# Fitting an antibody to a charged face of RelE

How can an antibody grip a surface where lysines and arginines lie beside hydrophobic side chains, satisfying the charges while covering the greasy patches? That is the problem at this site on the addiction module toxin RelE from Bacteroidota. All structures and binding outcomes here are computed, not measured.

Target: MSYKIETIPVFDKQVKKLSKKHTSFKDDLTELALSLNEVPTQGIPLGNDCYKIRMAITSKGKGKSKGARLITHIYFSGEIIYMLYVFDKSEIENISPKKIKELLSYISR

Starting antibody Fv: VH: EVQLVESGGGLVQPGGSLRLSCAASGFTFGDYYMVWVRQAPGKGLEWVAFILDDEGSTYYADTMKGRFTISRDNSKNTLYLQMNSLRAEDTAVYYCTRLNDDTIILDVWGQGTLVTVSS VL: DIQMTQSPSSLSASVGDRVTITCSASSSIYQVYWYQQKPGKSPKPWIYRISNLESGVPSRFSGSGSGTDFTLTISSLQPEDFATYYCQHLTKYKVTFGQGTKVEIK

A model of the two together, with the target as the first chain:
């Protein structure tokens, strides 16, 4: 494992919320987190070394388009993947650049 | 078999309009982001427009903004490009292409449809 | 916006030659994609995320680079490698292609 995975309190709150709502969510997230060790820069680049990754919520029985979105930030020189935010696409269409900058403000380095 | 098939190209006069269609088959169309790319004769690839897996999140190259509209109908497995105020420099083969949801490469391309803008 | 500049614009080489194509970004990026296009055909996905070969791409192809400078290398050019190669970058849902490098067999 070459990259360390870190979280922020806002992300942890979202995981708790989604895990209560969807029985598969923690397992789905764990599987994605393991794959990030092999490919840290997964997903669509959003700028500021942030990425949006589509993730299925297996217990919903639908594809990635109806699942969750994970927002990451890669600190390349420190080899850290920050998990900034996760949301259900059915509840939030997308995440604004302003929100991303807010989330980045929780990272101290 | 995963396929994209463009249609609707043809000869049009400057200032005219044309609507391109791209029929998708062999995959769950609504799960994928879709892109239009064009190539003028003897020239390189040029990005035109990008649409997310919903029907409302769209992005355009600066030179096409305001003249072209990308859209999709997920119930019909079809991607569209509405082209207005066409100019001679819009003459190109127009490709419909799919963004891979894991690797983020443009992995499936149609055969292209030729648009010729000439008086 | 990021600009991608390929070099050379065209080259002629013999079967068996080592061929290197470069792609320079106007600012530092972390992901570059490559496509092969033969005359009269649609582009094919070739290399993703700098160095990963698409399925069916021969092992004589490789990709490398970091920062602003990226390369596609063919270790021993074959007649079927005669094509135009494009580099590409994606960020903020905007797609940018290099202008292409045409590889011709002498």
């Amino acid at each position: 494992m070459s990259y360390k995975i870190e979280t922020i309190p806002v992300f942890d709150k979202q995981v708790k919320k989604l895990s209560k709502k969807h029985t598969s969510f923690k397992d789905d997230l764990t599987e994605l987190a393991l794959s990030l060790n092999e490919v840290p820069t997964q997903g669509i680049p959003l700028g500021n070394d942030c990425y949006k990754i589509r993730m299925a919520i297996t217990s919903k029985g639908k594809g990635k388009s109806k699942g969750a979105r994970l927002i990451t930030h890669i600190y390349f020189s420190g080899e850290i993947i920050y998990m900034l935010y996760v949301f259900d696409k059915s509840e939030i269409e997308n995440i604004s650049p302003k929100k991303i900058k807010e989330l980045l403000s929780y990272i101290s380095r | 078999e995963v396929q994209l098939v463009e249609s609707g190209g043809g000869l049009v006069q400057p200032g005219g309009s044309l609507r391109l269609s791209c029929a998708a088959s062999g995959f769950t169309f609504g799960d994928y982001y879709m892109v239009w790319v064009r190539q003028a004769p003897g020239k390189g690839l040029e990005w035109v427009a990008f649409i997310l897996d919903d029907e409302g999140s769209t992005y355009y190259a600066d030179t096409m903004k305001g003249r072209f509209t990308i859209s999709r109908d997920n119930s019909k497995n079809t991607l569209y490009l509405q082209m207005n105020s066409l100019r001679a420099e819009d003459t190109a083969v127009y490709y419909c292409t799919r963004l891979n949801d894991d690797t983020i490469i443009l992995d499936v391309w149609g055969q292209g449809t030729l648009v010729t803008v000439s008086s | 916006d990021i600009q991608m500049t390929q070099s050379p614009s065209s080259l002629s080489a013999s079967v068996g030659d080592r061929v290197t194509i470069t792609c320079s970004a106007s600012s530092s990026i972390y992901q570059v994609y490559w496509y092969q296009q033969k005359p009269g055909k649609s582009p094919k996905p070739w290399i993703y995320r700098i160095s990963n070969l698409e399925s069916g791409v021969p092992s004589r192809f490789s990709g490398s680079g970091s920062g602003t400078d990226f390369t596609l290398t063919i270790s021993s050019l074959q007649p079927e490698d005669f094509a135009t190669y494009y580099c590409q970058h994606l960020t903020k849902y905007k797609v940018t292609f290099g202008q292409g490098t045409k590889v011709e067999i002498k």

Numbering runs sequentially along each chain. Binder residues are marked heavy or light, and unmarked residues are the target's. Each variant is compared with the parent sequence, the best design so far.

## Variant 1

Q: With heavy p.Asp31Lys and p.Tyr33Leu, does the binder hold on any differently?

A: Yes, its predicted hold is far weaker. In the parent, heavy Asp31 hydrogen-bonds to Ser65 and, through backbone, to Arg54, while heavy Tyr33 rests against Ile44 and Arg54. Added positive charge or the missing ring could be responsible.

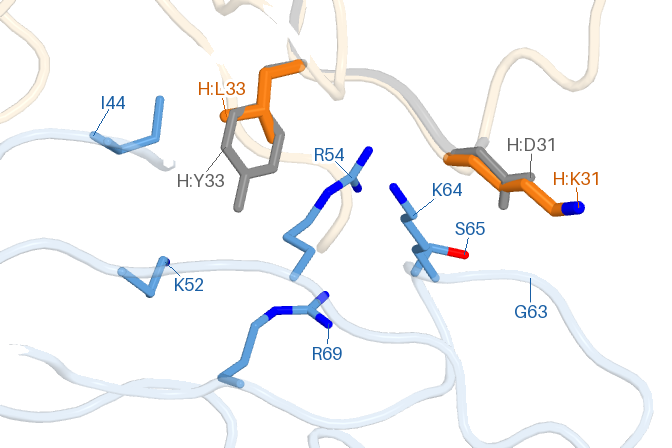
Heavy p.Asp31Lys and p.Tyr33Leu overlaid on the parent pose near Ile44, Arg54 and Ser65, with old side chains gray, new ones orange and target residues blue. Each close-up shows one of several predicted models, with close polar atoms joined by dashes; the text goes by what most predictions agree on, which may be fewer bonds.

## Variant 2

Q: What do heavy p.Tyr33Asp and light p.Lys92Asp do to binding?

A: They sharply weaken predicted binding. Light Lys92 lies against Leu46 and shares a backbone hydrogen bond with Pro45. Both changes put short acids beside a hydrophobic strand, probably a poor match.

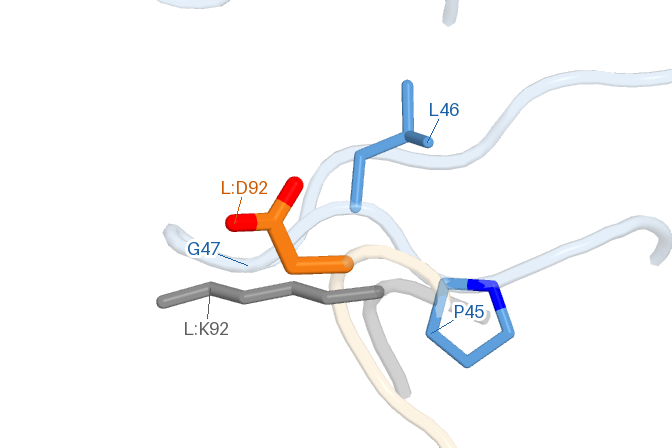
Light p.Lys92Asp near Pro45, Leu46 and Gly47.

## Variant 3

Q: Any binding benefit from heavy p.Leu52Arg with light p.Thr91Ile?

A: None; the pair is a large predicted liability. Heavy Leu52 only grazes Lys52 and Asn94, as light Thr91 does Pro45 and Gly47. Arginine might repel Lys52, but neither change is tested alone.

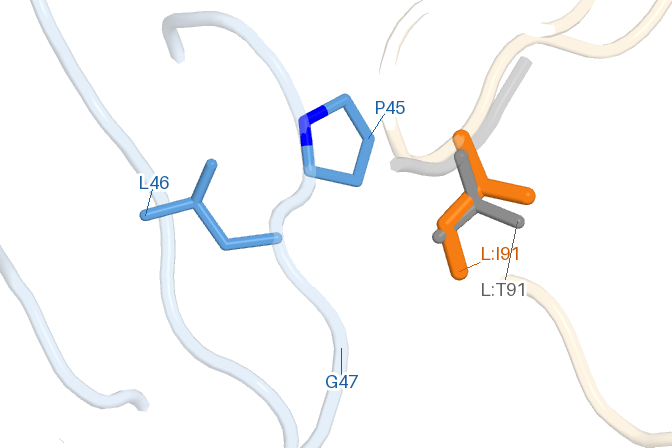
Light p.Thr91Ile near Pro45, Leu46 and Gly47.

## Variant 4

Q: If we swap in heavy p.Asp54Leu, does the grip change?

A: Yes, the modelled grip is far worse, with no reliable placement. Heavy Asp54, in CDR-H2, forms a salt bridge with Lys89. Its charge seems valuable despite the nearby Glu93.

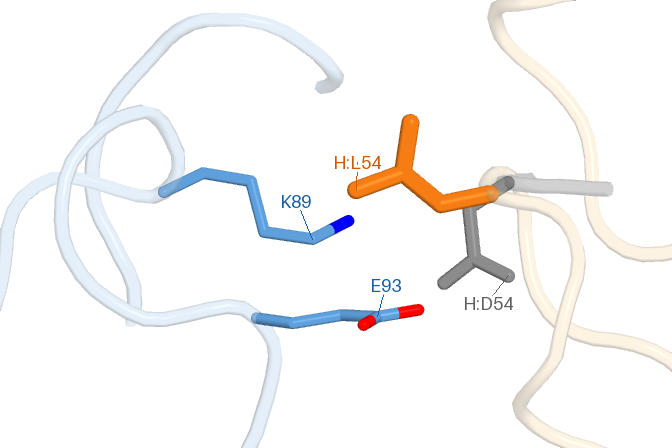
Heavy p.Asp54Leu near Lys89 and Glu93.

## Variant 5

Q: How do heavy p.Asp54Thr and light p.Leu90Glu affect binding?

A: Predicted binding falls steeply. Threonine is polar but cannot form the Lys89 salt bridge, and glutamate brings charge where light Leu90 brushes Ile44 and Pro45. Either could hurt.

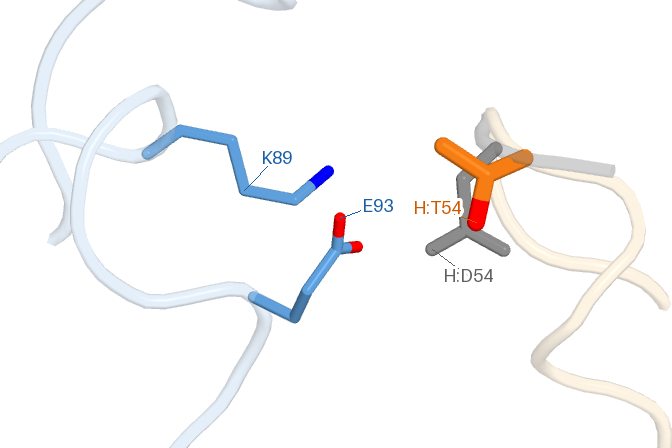
Heavy p.Asp54Thr overlaid on the parent pose near Lys89 and Glu93.

## Variant 6

Q: Is anything gained from light p.Tyr30Met with p.Thr91Ile?

A: Yes, a predicted benefit, making this the parent sequence. Light Met30 keeps the contact with Phe76. Light Ile91 now nestles against Pro45 and Gly47, and light Leu90 settles onto Pro45. Fuller nonpolar cover may explain the gain. Since isoleucine is tolerated here, arginine becomes the likelier problem in variant 3.

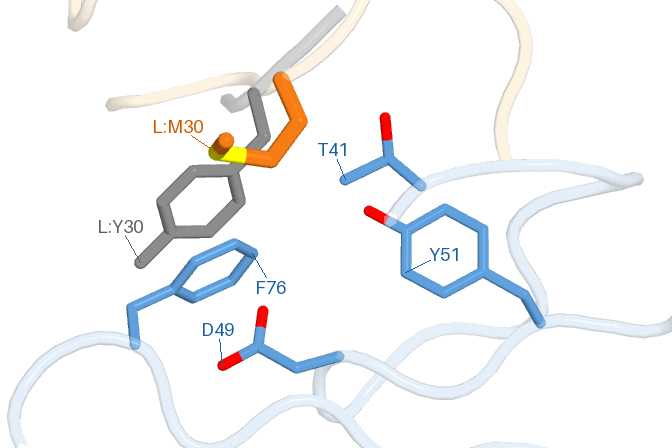
Light p.Tyr30Met near Tyr51 and Phe76.

## Variant 7

Q: Does the binder hold on differently with heavy p.Asp53Glu?

A: Yes, it is predicted to hold better, and the change is kept. In the parent, heavy Asp53 pairs with Arg54 and Lys89; glutamate pairs with Arg54 and Arg69. One extra methylene apparently positions the charge better for the two arginines.

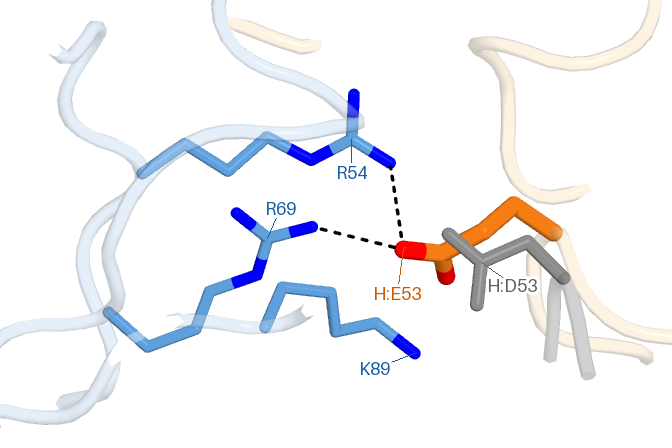
Heavy p.Asp53Glu near Arg54, Arg69 and Lys89.

## Variant 8

Q: What do heavy p.Asp54Ser, light p.Leu90Phe and light p.Tyr93Asp do to binding?

A: They greatly weaken it in the model. Light Tyr93 covers Ile44 and Leu46 and hydrogen-bonds to Lys52, a double role aspartate is unlikely to fill. Phenylalanine may crowd Ile44 and Pro45. Heavy Asp54 hardly reaches Lys89 in this parent, so its share is unclear.

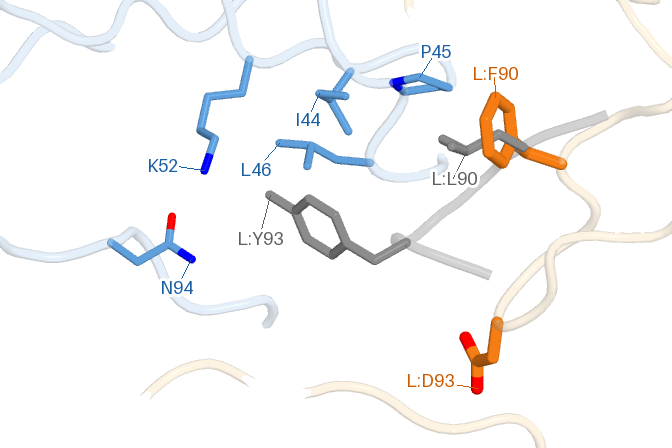
Light p.Tyr93Asp and p.Leu90Phe overlaid on the parent pose near Ile44, Pro45, Leu46 and Lys52.

## Variant 9

Q: Any benefit from heavy p.Leu99Ile, light p.Met30Phe and light p.Leu90Asn?

A: No, they carry a severe predicted cost. Heavy Leu99 only skims Ile44, and phenylalanine should suit Phe76. Polar asparagine replacing light Leu90 against Ile44 and Pro45 is a plausible cause, though unproven.

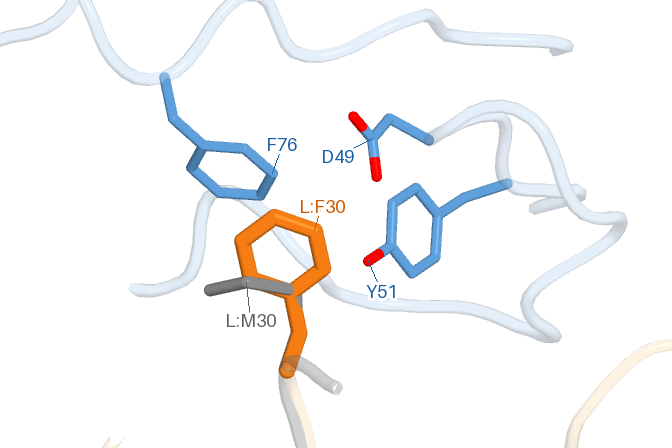
Light p.Met30Phe overlaid on the parent pose near Tyr51 and Phe76.

## Variant 10

Q: If we swap in heavy p.Leu52Phe, heavy p.Asp101Glu and light p.Met30Tyr, does the hold change?

A: Yes, the computed hold improves, and all three enter the parent sequence. Heavy Phe52 leans on Asn94. Heavy Glu101 lies along Arg54 and forms a salt bridge where aspartate scarcely reached. Light Tyr30 still meets Phe76.

Elsewhere, heavy Asp102 gains a bridge to Lys64, and light Gln31 trades its Thr41 hydrogen bond for bonds to the Thr41 and Gly43 backbone. Longer reach may help, but no single change can claim the credit.

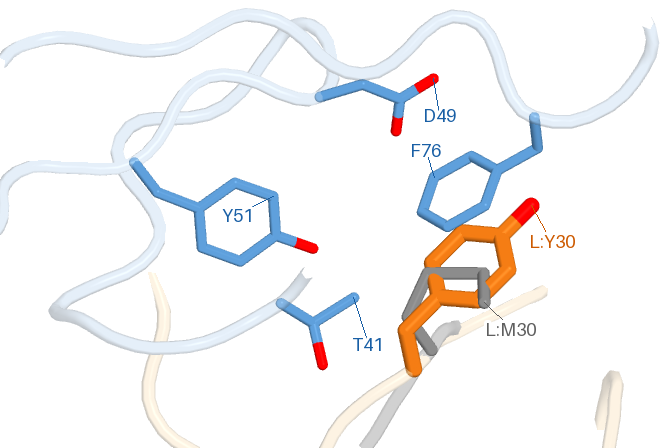
Light p.Met30Tyr near Tyr51 and Phe76.

## Variant 11

Q: What happens to binding with heavy p.Tyr33Trp, p.Phe52Gln and p.Asp54Lys?

A: It is predicted to weaken drastically. Heavy Tyr33 now touches Ile44 and hydrogen-bonds to Lys52, and tryptophan lacks its hydroxyl. Glutamine removes the ring against Asn94, while lysine replaces attraction to Lys89 with likely repulsion. Any could contribute.

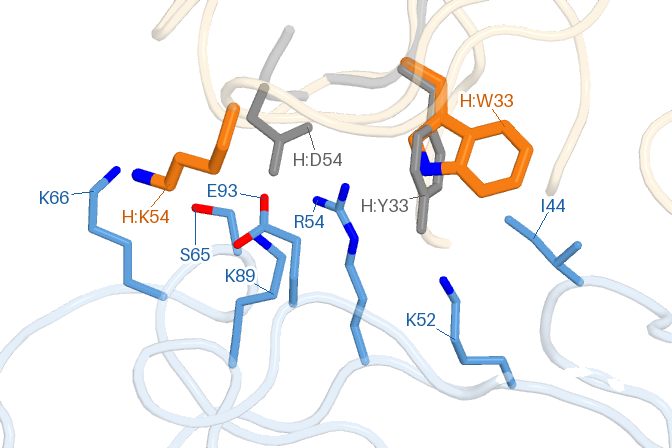
Heavy p.Tyr33Trp and p.Asp54Lys overlaid on the parent pose near Ile44, Lys52 and Lys89.

## Variant 12

Q: Does binding benefit from heavy p.Glu53Asp with p.Asp102Asn?

A: No, they are a predicted liability. Heavy Asp53 keeps Arg54 but exchanges Arg69 for Lys89, reversing variant 7. Heavy Asn102 reduces the Lys64 salt bridge to a hydrogen bond. Both plausibly cost something.

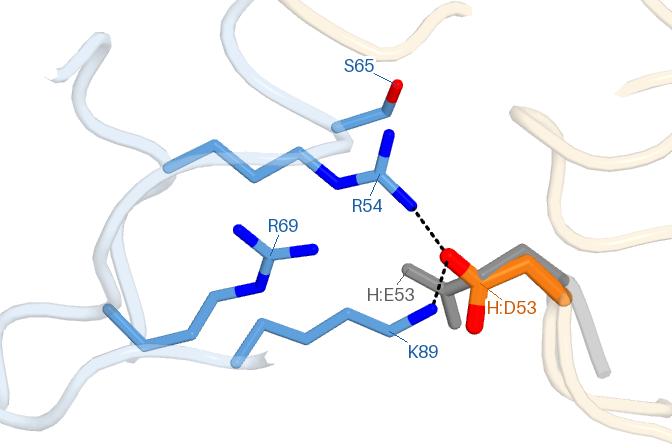
Heavy p.Glu53Asp near Arg54, Arg69 and Lys89.

## Variant 13

Q: With heavy p.Tyr33Arg, heavy p.Glu53Tyr and light p.Ile91Glu, is the grip any different?

A: Yes, the expected grip is much poorer. Arginine brings positive charge near Lys52, tyrosine gives up the bridges to Arg54 and Arg69, and glutamate replaces nonpolar cover on Pro45 and Gly47. Their effects cannot be separated.

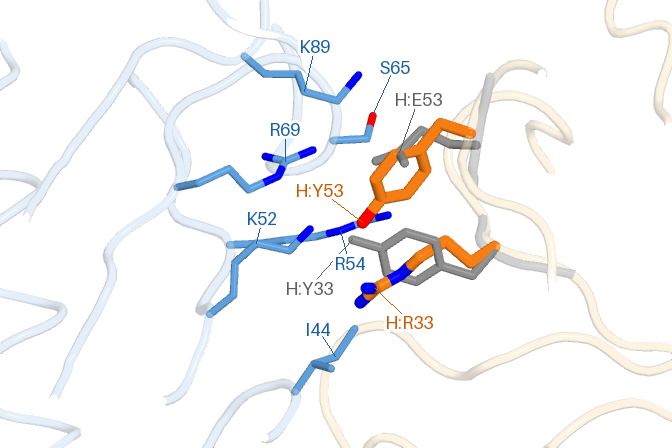
Heavy p.Tyr33Arg and p.Glu53Tyr overlaid on the parent pose near Lys52, Arg54 and Arg69.

## Variant 14

Q: What do heavy p.Tyr33Glu and light p.Tyr30Met do to binding?

A: They cut predicted binding sharply. Methionine has already been tolerated against Phe76, so suspicion falls on heavy Glu33. Even with Lys52 nearby, an acid seems a poor substitute for the ring against Ile44.

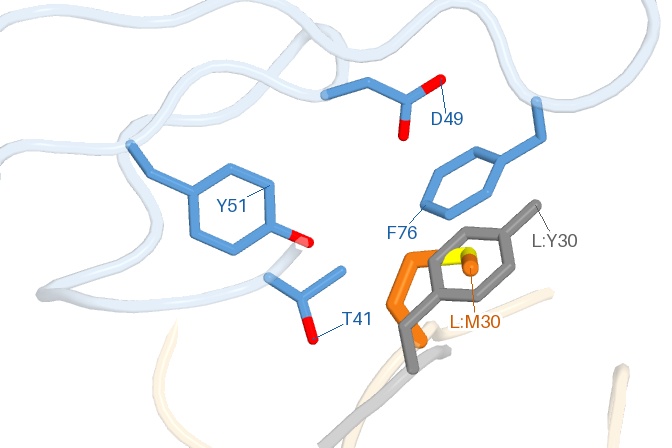
Light p.Tyr30Met near Tyr51 and Phe76.

## Variant 15

Q: Any benefit from heavy p.Glu53Trp, p.Glu101Phe and p.Asp102Tyr?

A: None; the predicted loss is large, and no dependable pose emerges. The three acids form salt bridges with Arg54, Arg69 and Lys64. Aromatic rings can stack on cations, but apparently cannot replace this whole network.

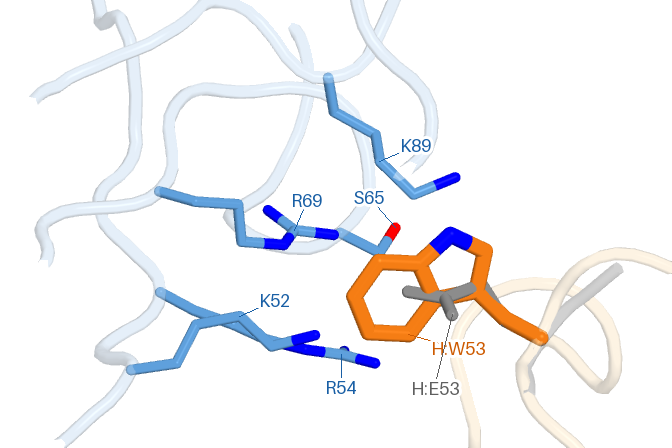
Heavy p.Glu53Trp overlaid on the parent pose near Arg54 and Arg69.

## Variant 16

Q: If we swap in heavy p.Asp31Leu, does the binder hold on differently?

A: Yes, it loses some hold in the model. Leucine keeps the backbone bond to Arg54 and touches Ser65 and Lys66, but forfeits the Ser65 hydrogen bond and Lys66 salt bridge. Heavy Tyr33 gains contact with Arg54, while light Gln31 leaves Pro45. This loop seems to prefer a polar, charged partner.

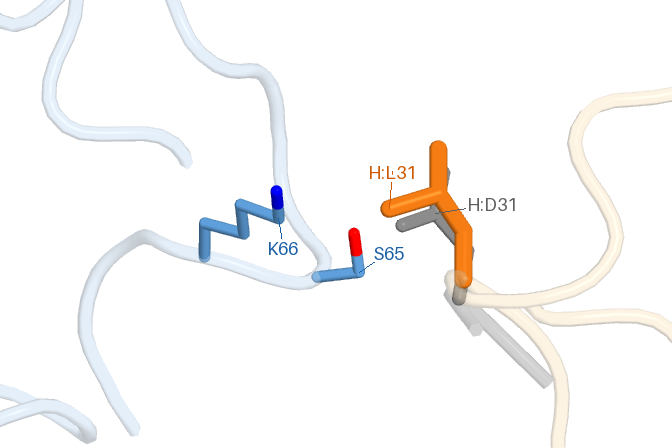
Heavy p.Asp31Leu near Ser65 and Lys66.

## What this target wants

The best design is variant 10, predicted to bind far better than the start, with a confidently modelled interface. It carries heavy p.Leu52Phe, p.Asp53Glu and p.Asp101Glu, plus light p.Thr91Ile.

Final sequence: VH: EVQLVESGGGLVQPGGSLRLSCAASGFTFGDYYMVWVRQAPGKGLEWVAFIFEDEGSTYYADTMKGRFTISRDNSKNTLYLQMNSLRAEDTAVYYCTRLNEDTIILDVWGQGTLVTVSS VL: DIQMTQSPSSLSASVGDRVTITCSASSSIYQVYWYQQKPGKSPKPWIYRISNLESGVPSRFSGSGSGTDFTLTISSLQPEDFATYYCQHLIKYKVTFGQGTKVEIK

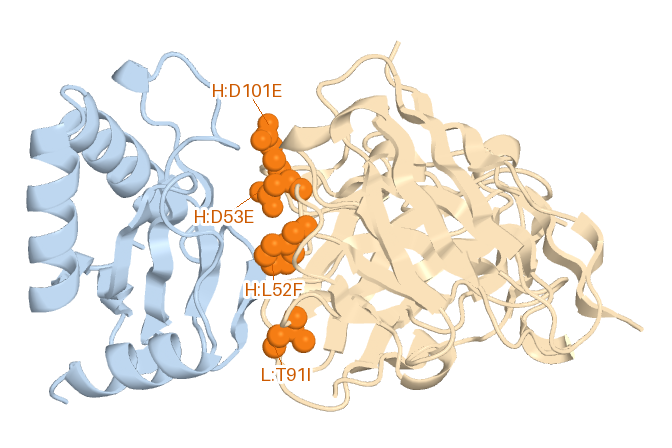
The final complex, with the target pale blue, the binder pale orange and side chains that differ from the start as orange spheres.

The predictions favor heavy-chain acids facing the target's positive charges: heavy Glu53 for Arg54 and Arg69, heavy Asp54 for Lys89, and heavy Asp31 for Lys66 and Ser65. Single changes support these three. Heavy Glu101 and Asp102 complete the network at Arg54 and Lys64, on evidence from combined changes.

Along the strand from Ile44 to Gly47, they favor nonpolar cover from light Leu90 and Ile91, with heavy Tyr33 and light Tyr93 both covering it and bonding to Lys52. Heavy Phe52 fits against Asn94, and Phe76 accepts tyrosine or methionine at light 30.

The models argue against removing the acids, adding positive charge near the basic residues, placing acids against the hydrophobic strand, or replacing heavy Tyr33, although that residue is never changed alone.